Swapping residues in a nanobody against a VapC toxin

The target was a VapC family toxin of a type II toxin-antitoxin system, from an unclassified Anabaena.

Target sequence: MKSEIIIDTSPLVAFIDKSDNFHEWTVEKWKNSRPPLFTCEAVIAESGFLLQNVHGGESAILSLLEAEVIKIPFNLSEEVTVIKQLMQQYQFPCL

Starting nanobody, numbered sequentially along the chain: QVQLVESGGGLVQPGRSLRLSCAASGYTRIPLEMAWYRQAPGKQRELVASILILGYTDYADSVKGRFTISRDNGKNTVYLQMNSLKPEDTAVYYCNVDGSDYWGQGTQVTVSS

The two are predicted to dock like this:
């Protein structure tokens, strides 16, 4: 039985920003995970804001979504467990 | 099951170029990282170049400026353009995906003076 992996802003920014102190560690951790890594619109928006000074940072988020490395759950009835975990982790609605 | 098929090796004179390619099949996603390694007789396998899904590259010091790694995510294929080849580049070249334990047969590159 595989657990769902949920990521917040820090790992997403660290994966995209090569200059992040945790970039290499994050890449290694993600290579050993099973995609998709789940996230939400709030994390995507925050990551986009934090990456606005990183060349290609916002387009990189879109590339990860297109490649299904990261995913936003959009069927509430089938994704309730993931959504509940995200809401608990971030203390804010991700929907 | 993951299969890696390297190609493009050969015998060339110093100063010439080769282009290697490697197709990954049986991998269920686009690899986050693809890489080229090489192994010369009597030596350990060493990293030559790597490329992340977002296009970030890294190179061994011995090949910087001469080799260029690239990838085609639609084909799960990685390439290595090797220019200005030297006898010390002689080795069997292997590709790798996501740091996995899967390896192909490799492709022999021989640079003879």
């Amino acid at each position: 039985m595989k657990s769902e992996i949920i990521i917040d802003t820090s790992p997403l920014v660290a994966f995209i920003d090569k200059s992040d102190n945790f970039h290499e560690w994050t890449v290694e951790k993600w290579k050993n995970s099973r995609p998709p890594l789940f996230t939400c619109e709030a994390v995507i928006a925050e990551s986009g804001f934090l990456l606005q000074n990183v060349h290609g940072g916002e387009s990189a988020i879109l590339s990860l979504l297109e490649a299904e490395v990261i995913k936003i759950p959009f069927n509430l009835s089938e994704e309730v467990t993931v959504i509940k975990q995200l809401m608990q982790q971030y203390q804010f609605p991700c929907l | 099951q993951v299969q890696l098929v390297e190609s493009g090796g050969g015998l060339v004179q110093p100063g010439r170029s080769l282009r290697l390619s490697c197709a990954a099949s049986g991998y269920t996603r686009i690899p986050l990282e693809m890489a080229w390694y090489r192994q010369a007789p009597g030596k350990q396998r060493e990293l030559v170049a790597s490329i992340l899904i977002l296009g970030y590259t890294d190179y061994a010091d011995s090949v910087k400026g001469r080799f260029t790694i690239s990838r085609d995510n639609g084909k799960n294929t990685v390439y290595l353009q090797m220019n200005s080849l030297k006898p010390e580049d002689t080795a069997v070249y292997y590709c790798n995906v996501d740091g996995s334990d899967y390896w192909g047969q490799g492709t022999q590159v021989t640079v003879s003076s």

Every structure and binding outcome here was computed, and none was measured.

The first trial made two swaps in the nanobody, E33Y/L52M. Glu33, in CDR1, had formed a salt bridge with the target's Lys31 but sat near its like-charged Glu28, while Leu52, in CDR2, had rested on target Val27. The pair was predicted to boost binding and became the template, the design on which further swaps were made. The pose shifted: Tyr33 lay against target Lys31, and Met52 reached target Phe15, Trp30 and Lys31. Binder Leu32 also met target Pro35, and binder Ser50 and Tyr56 gained hydrogen bonds to the target's Lys31 and Phe15 backbone, respectively. Relief of charge repulsion and a more flexible side chain may both have helped.

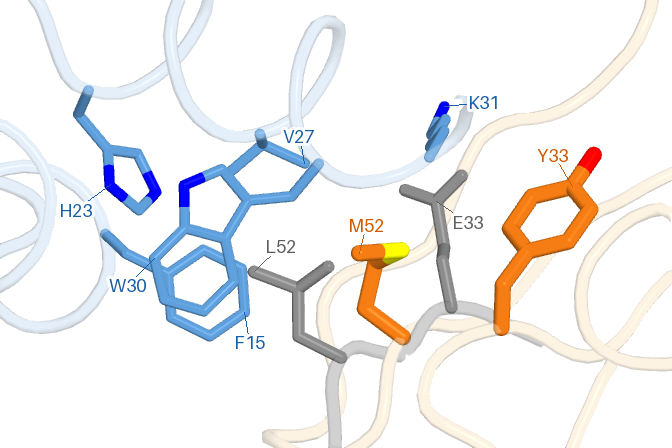
E33Y/L52M, with old side chains in gray, new ones in orange, and target Phe15, His23, Val27, Trp30 and Lys31 in blue. Each close-up shows one of several predicted models, with close polar atoms joined by dashes; the discussion ignores those that don't recur across predictions.

Trial 2 tried I53A/L54G in CDR2. Ile53 had touched target Phe15, and Leu54 had nestled among the target's helical residues Phe15, Ile16, Ala60 and Leu64. The variant was far less likely to bind, by the model. It could not be placed reliably on the target, probably because trimming both side chains left little to cover this hydrophobic patch.

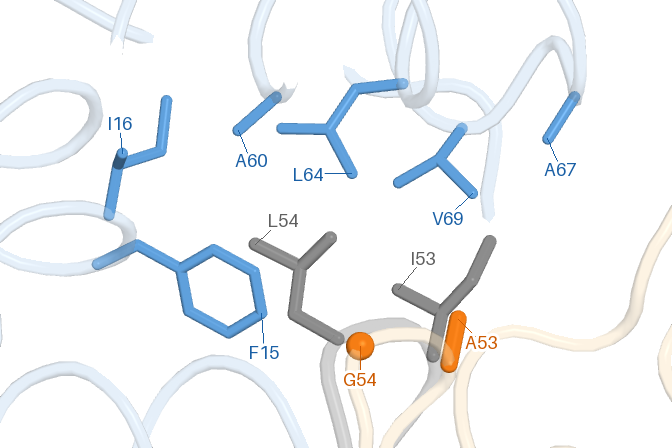
I53A/L54G laid onto the template's pose, near target Phe15, Ile16, Ala60 and Leu64.

Next came Y33W/D58R. The binder's Tyr33 had leaned on target Lys31, and Asp58, in CDR2, had made a salt bridge to the same lysine while lying near target Glu28. This design came out behind in the prediction. Trp33 added a hydrogen bond to the Lys31 backbone and Arg58 paired with Glu28, but binder Met52 lost target Trp30, and binder Asp98 lost target Pro35. The new polar contacts apparently did not repay the lost packing and the original salt bridge.

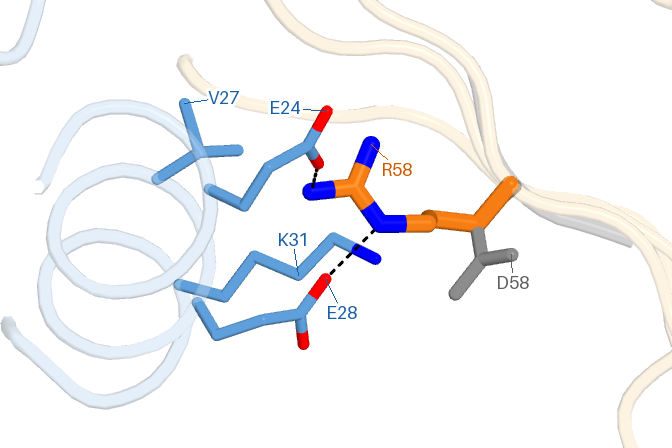
D58R beside target Glu24, Val27, Glu28 and Lys31.

Trial 4 combined I53A/D98Q. In the template, Ile53 lay against target Phe15, and Asp98, in CDR3, against target Pro35. The combination was computed to be strongly unfavorable, and no dependable pose emerged. Both designs carrying Ala53 had now fared badly, which suggested a need for hydrophobic bulk there, although neither isolated that swap.

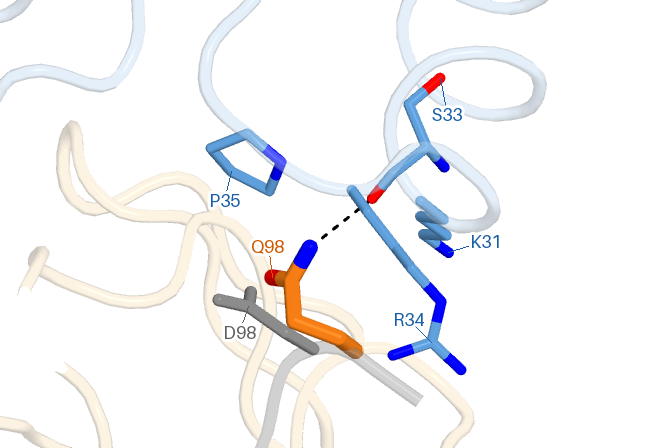
D98Q with target Lys31, Ser33, Arg34 and Pro35.

In trial 5 the swaps were L32V/Y56G. Leu32, in CDR1, had sat among target Trp30, Pro35 and Val69. Tyr56, in CDR2, had hydrogen-bonded to the backbone of target Phe15 and Ile16 while contacting target Phe15, Lys18, His23 and Val27. The variant underperformed badly in silico. Its placement was too uncertain to read, but glycine could supply neither the ring nor the hydroxyl of tyrosine, and valine may have lacked leucine's reach.

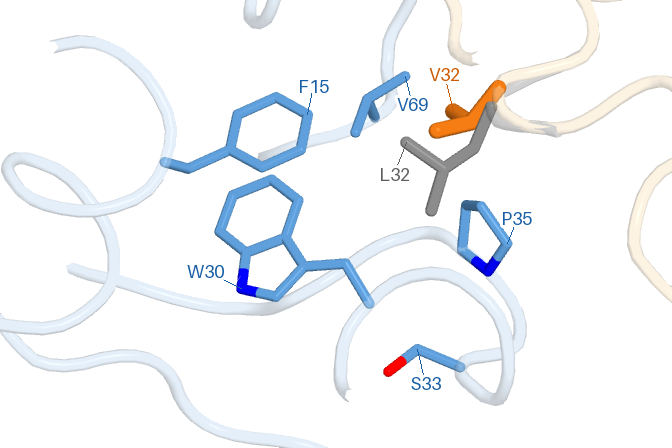
L32V overlaid on the template's pose, with target Trp30, Pro35 and Val69.

Trial 6, Y56L/G99E, changed the same tyrosine along with Gly99, a CDR3 residue that had no lasting contact with the target. These swaps were predicted to diminish binding sharply. Again there was no trustworthy pose. Leucine kept the position hydrophobic, but it plausibly could not replace a flat ring with a hydrogen-bonding tip. The added negative charge in CDR3 may also have contributed.

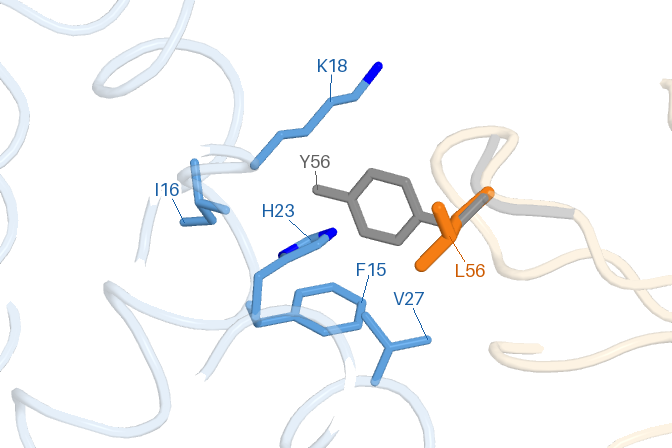
Y56L laid onto the template's pose, among target Phe15, Ile16, Lys18, His23 and Val27.

The seventh trial was I30K/Y56L. Ile30, in CDR1, had touched target Ala67, while Tyr56 had held the target backbone at Phe15 and Ile16. The prediction put this variant far behind the template, with no settled arrangement of the complex. Loss of the tyrosine was the common thread with the preceding two trials, though a charged lysine beside a small nonpolar residue could have carried its own cost.

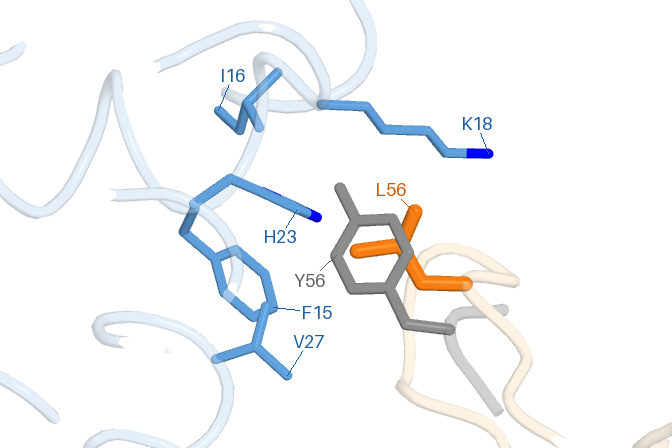
Y56L with target Phe15, Ile16, Lys18, His23 and Val27.

Trial 8 turned to R29G/S100W. Arg29, in CDR1, had formed a salt bridge with target Glu68 while sitting near the positive charge of target Lys71. Ser100, in CDR3, had made no consistent contact. The variant outperformed the template in silico and took its place. Gly29 only grazed target Ala67, Trp100 lay against target Arg34, and binder Ile30 gained a backbone-to-backbone hydrogen bond with Ala67. Glycine may have let the loop settle closer while removing a repulsion, but its share could not be separated from the tryptophan's.

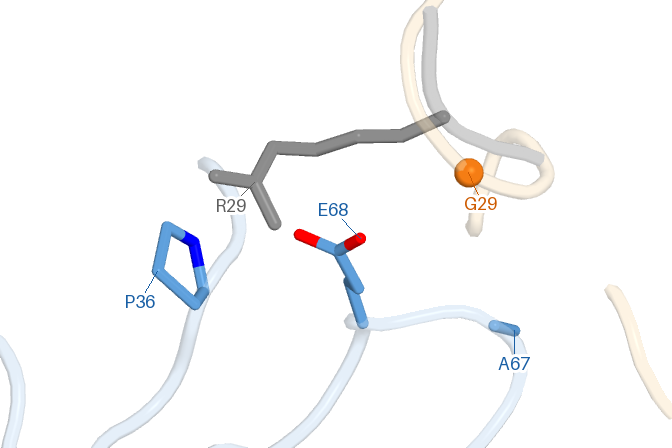
R29G near target Pro36, Ala67 and Glu68.

On that template, trial 9 introduced I30M/Y33W. Ile30 had met target Ala67 through both packing and the backbone bond, and Tyr33 had rested on target Lys31. By the model, the result was less likely to bind. Met30 preserved both interactions, and Trp33 bonded to the Lys31 backbone, but binder Met52 lost its contact with target Trp30. The same loss had accompanied Trp33 in trial 3, so the larger ring may have disturbed the packing nearby.

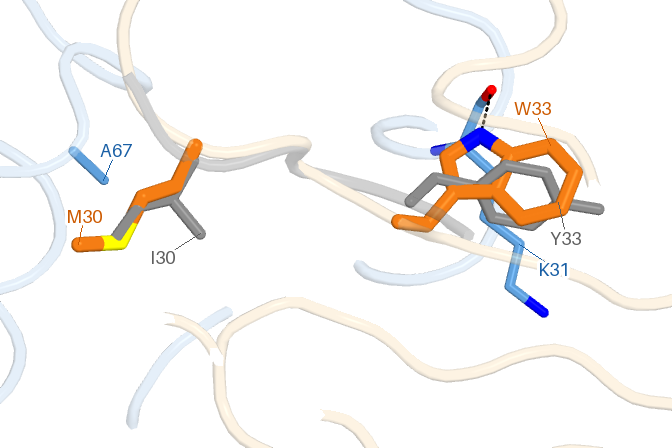
I30M/Y33W with target Lys31 and Ala67.

Trial 10 tested I30T/G99R, replacing the binder's isoleucine at target Ala67 and the CDR3 glycine that still lacked a steady partner. The pair was computed to be favorable, and this design became the template. Thr30 kept the packing and backbone bond at Ala67, while Arg99 lay against target Asn32 and hydrogen-bonded to it. Binder Asp101 gained a salt bridge with target Arg34, as Asp98 and Trp100 gave up their packing on target Pro35 and Arg34. The new polar contacts of CDR3 offered a likely explanation, although neither swap was tried alone.

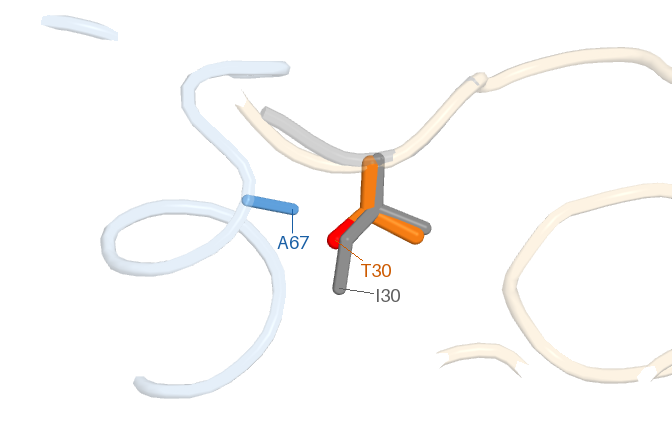
I30T beside target Ala67.

Then came M52W/D101F. Met52 had fitted against target Phe15, Trp30 and Lys31, and Asp101 had held the salt bridge to target Arg34. This variant came out far behind in the prediction, and its position on the target was unresolved. A rigid tryptophan may have been too large for the space that methionine occupied, and phenylalanine had no charge to offer the arginine.

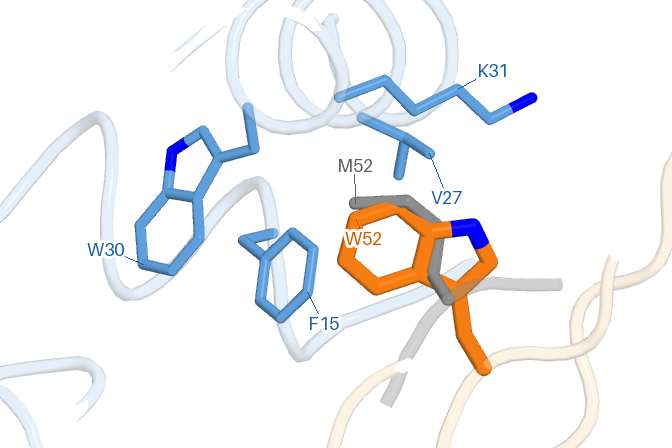
M52W among target Phe15, Val27, Trp30 and Lys31.

Trial 12 made the swaps L54F/D101N. Leu54 had covered target Phe15, Ile16, Ala60 and Leu64, and Asp101 had paired with target Arg34. Together the changes were predicted to diminish binding. Phe54 stayed on the patch but exchanged target Ile16 for Ser63, and Asn101 only brushed Arg34. Either a poorer fit of the ring or the loss of the negative charge could have accounted for the decline.

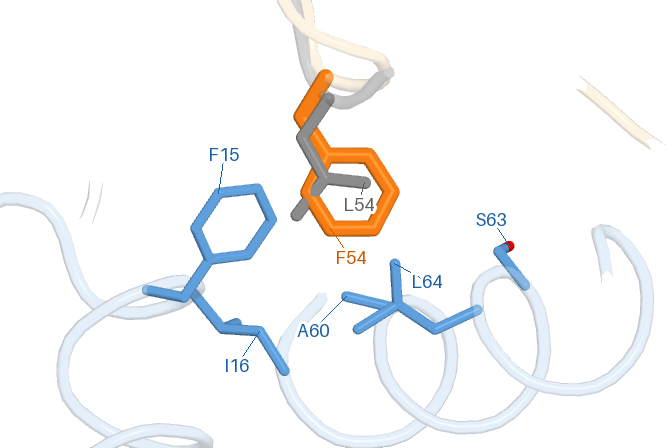
L54F with target Phe15, Ile16, Ala60, Ser63 and Leu64.

Both swaps of trial 13, Y56V/D58P, fell in CDR2. Tyr56 had lain among target Phe15, Lys18, His23 and Val27, and Asp58 had bridged to target Lys31. The model judged the variant much less likely to bind and gave it no reliable pose. Valine lacked the tyrosine's reach and hydroxyl, while proline removed a charge and may have distorted the backbone.

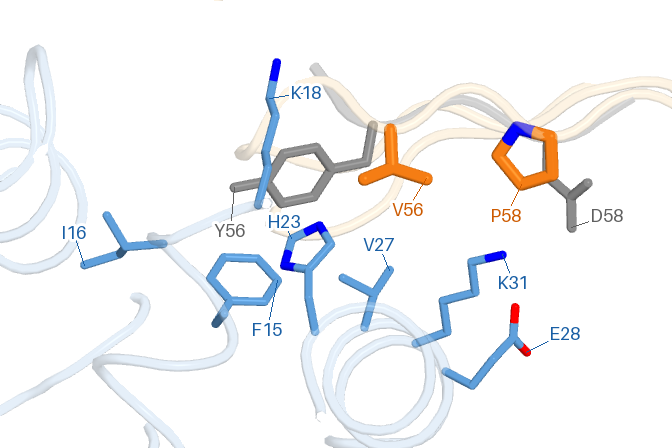
Y56V/D58P overlaid on the template's pose, near target Phe15, Ile16, His23, Glu28 and Lys31.

Trial 14 used I53L/Y56F. In this template Ile53 touched target Phe15 and Leu64, and Tyr56 bonded to the backbone of target Phe15 and Ile16. The design underperformed in silico. Leu53 kept Leu64 but traded Phe15 for target Ala67. Phe56 retained the ring's packing partners and lost the hydrogen bonds. That pointed to a role for the hydroxyl beyond that of the ring, with the caution that the packing at position 53 had changed too.

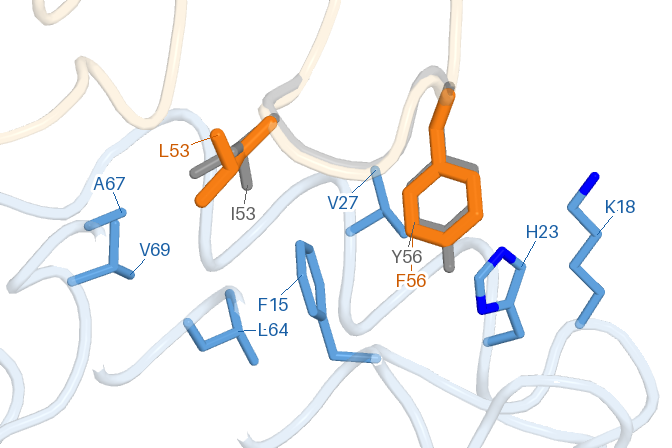
I53L/Y56F with target Phe15, Lys18, His23, Val27, Leu64 and Ala67.

Trial 15 moved to CDR1 with L32F/Y33H. Leu32 had contacted target Trp30, Pro35 and Val69, and Tyr33 had contacted target Lys31. The computed effect was strongly unfavorable. Both new residues kept those partners, so their own contacts did not explain the result. Elsewhere, however, binder Thr30 lost its bond and packing with target Ala67, and binder Ile53 lost target Phe15. A bulkier residue at position 32 may have pushed the surrounding loops out of place.

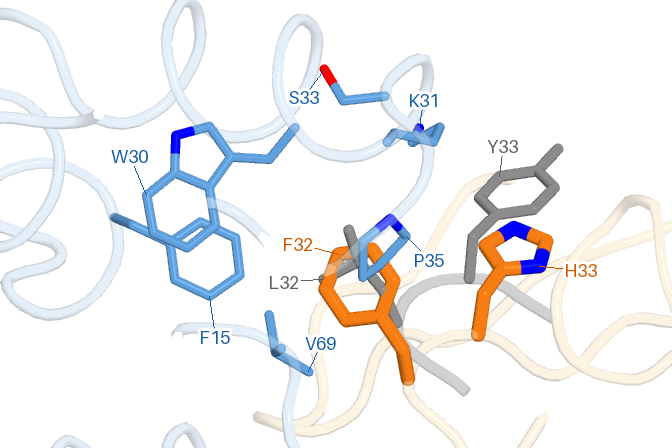
L32F/Y33H near target Trp30, Lys31, Pro35 and Val69.

In trial 16, Y56W/D101S replaced the binder tyrosine that bonded to the target's Phe15 and Ile16 backbone, and the aspartate that paired with target Arg34. The variant fell behind the template in the prediction. Trp56 lay against target Ile16, Lys18, His23 and Val27 without the backbone bonds, and Ser101 scarcely reached Arg34. As with phenylalanine, an aromatic ring at position 56 seemed enough to preserve a pose, while the missing polar contacts probably cost the design.

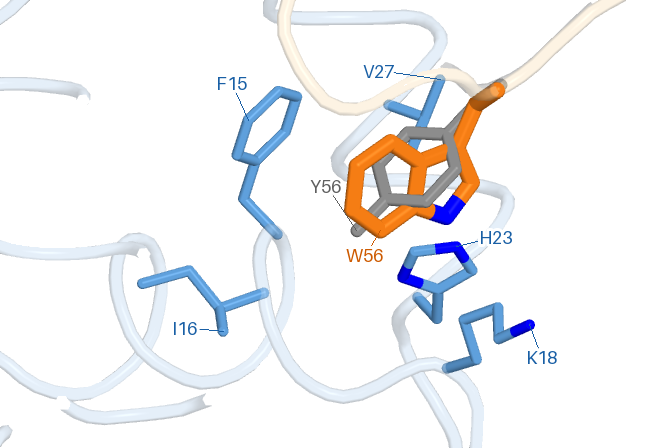
Y56W among target Phe15, Ile16, Lys18, His23 and Val27.

Trial 17 brought L32Y/W100A. Leu32 had occupied the site formed by target Trp30, Pro35 and Val69, whereas Trp100 by now only skimmed target Asn32 and Arg34. The pair was predicted to diminish binding greatly. Tyr32 bonded to the backbone of target Ser33 but lost Trp30, and Ala100 found no regular partner. Although binder Arg99 gained a bond to the target's Lys31 backbone, the binder lost Thr30's bond to Ala67, Ile53's contact with Phe15 and Asp101's salt bridge to Arg34. The resemblance to trial 15 suggested that an aromatic ring was too large at position 32.

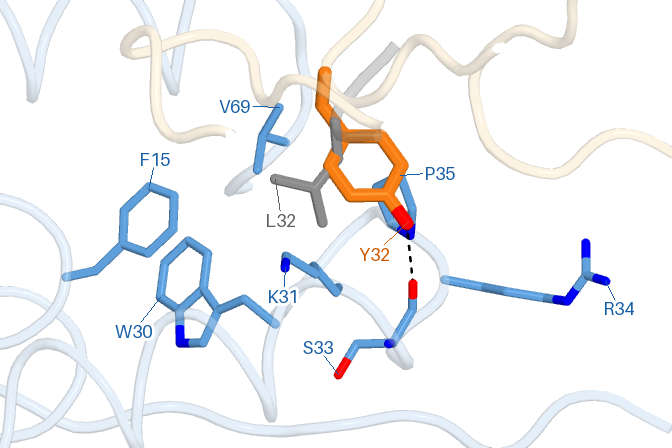
L32Y with target Trp30, Ser33, Arg34, Pro35 and Val69.

The best design overall was the template from trial 10, which carried R29G/I30T/E33Y/L52M/G99R/S100W. By the model, it was far more likely to bind than the starting nanobody, and its interface was predicted with confidence.

Its sequence: QVQLVESGGGLVQPGRSLRLSCAASGYTGTPLYMAWYRQAPGKQRELVASIMILGYTDYADSVKGRFTISRDNGKNTVYLQMNSLKPEDTAVYYCNVDRWDYWGQGTQVTVSS

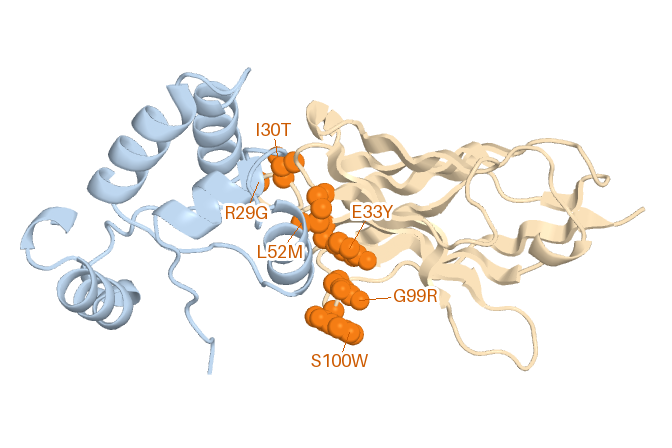
The whole final complex, with the target in pale blue, the binder in pale orange, and side chains that differ from the start as orange spheres.

The predictions favored a binder whose CDR2 covered the hydrophobic surface around target Phe15. That meant a flexible methionine at position 52, isoleucine and leucine at 53 and 54, and tyrosine at 56, whose ring provided packing while its hydroxyl could reach the target backbone. In CDR1, they favored leucine at 32 against target Trp30, Pro35 and Val69, tyrosine at 33 against target Lys31, and glycine and threonine at 29 and 30, where the loop's backbone bonded to target Ala67. Around this core, binder Asp58, Arg99 and Asp101 supplied polar partners for target Lys31, Asn32 and Arg34, respectively.

The predictions went against designs that shrank the CDR2 hydrophobic residues, replaced Tyr56, removed the charge of Asp58 or Asp101, or placed an aromatic ring at binder position 32 or 54 or tryptophan at 33 or 52. Because every trial changed two residues, these preferences remained inferences. Across the trials, an added hydrogen bond did not rescue a design whose core packing had been disturbed, and the favored designs gained contacts while keeping the hydrophobic surface covered.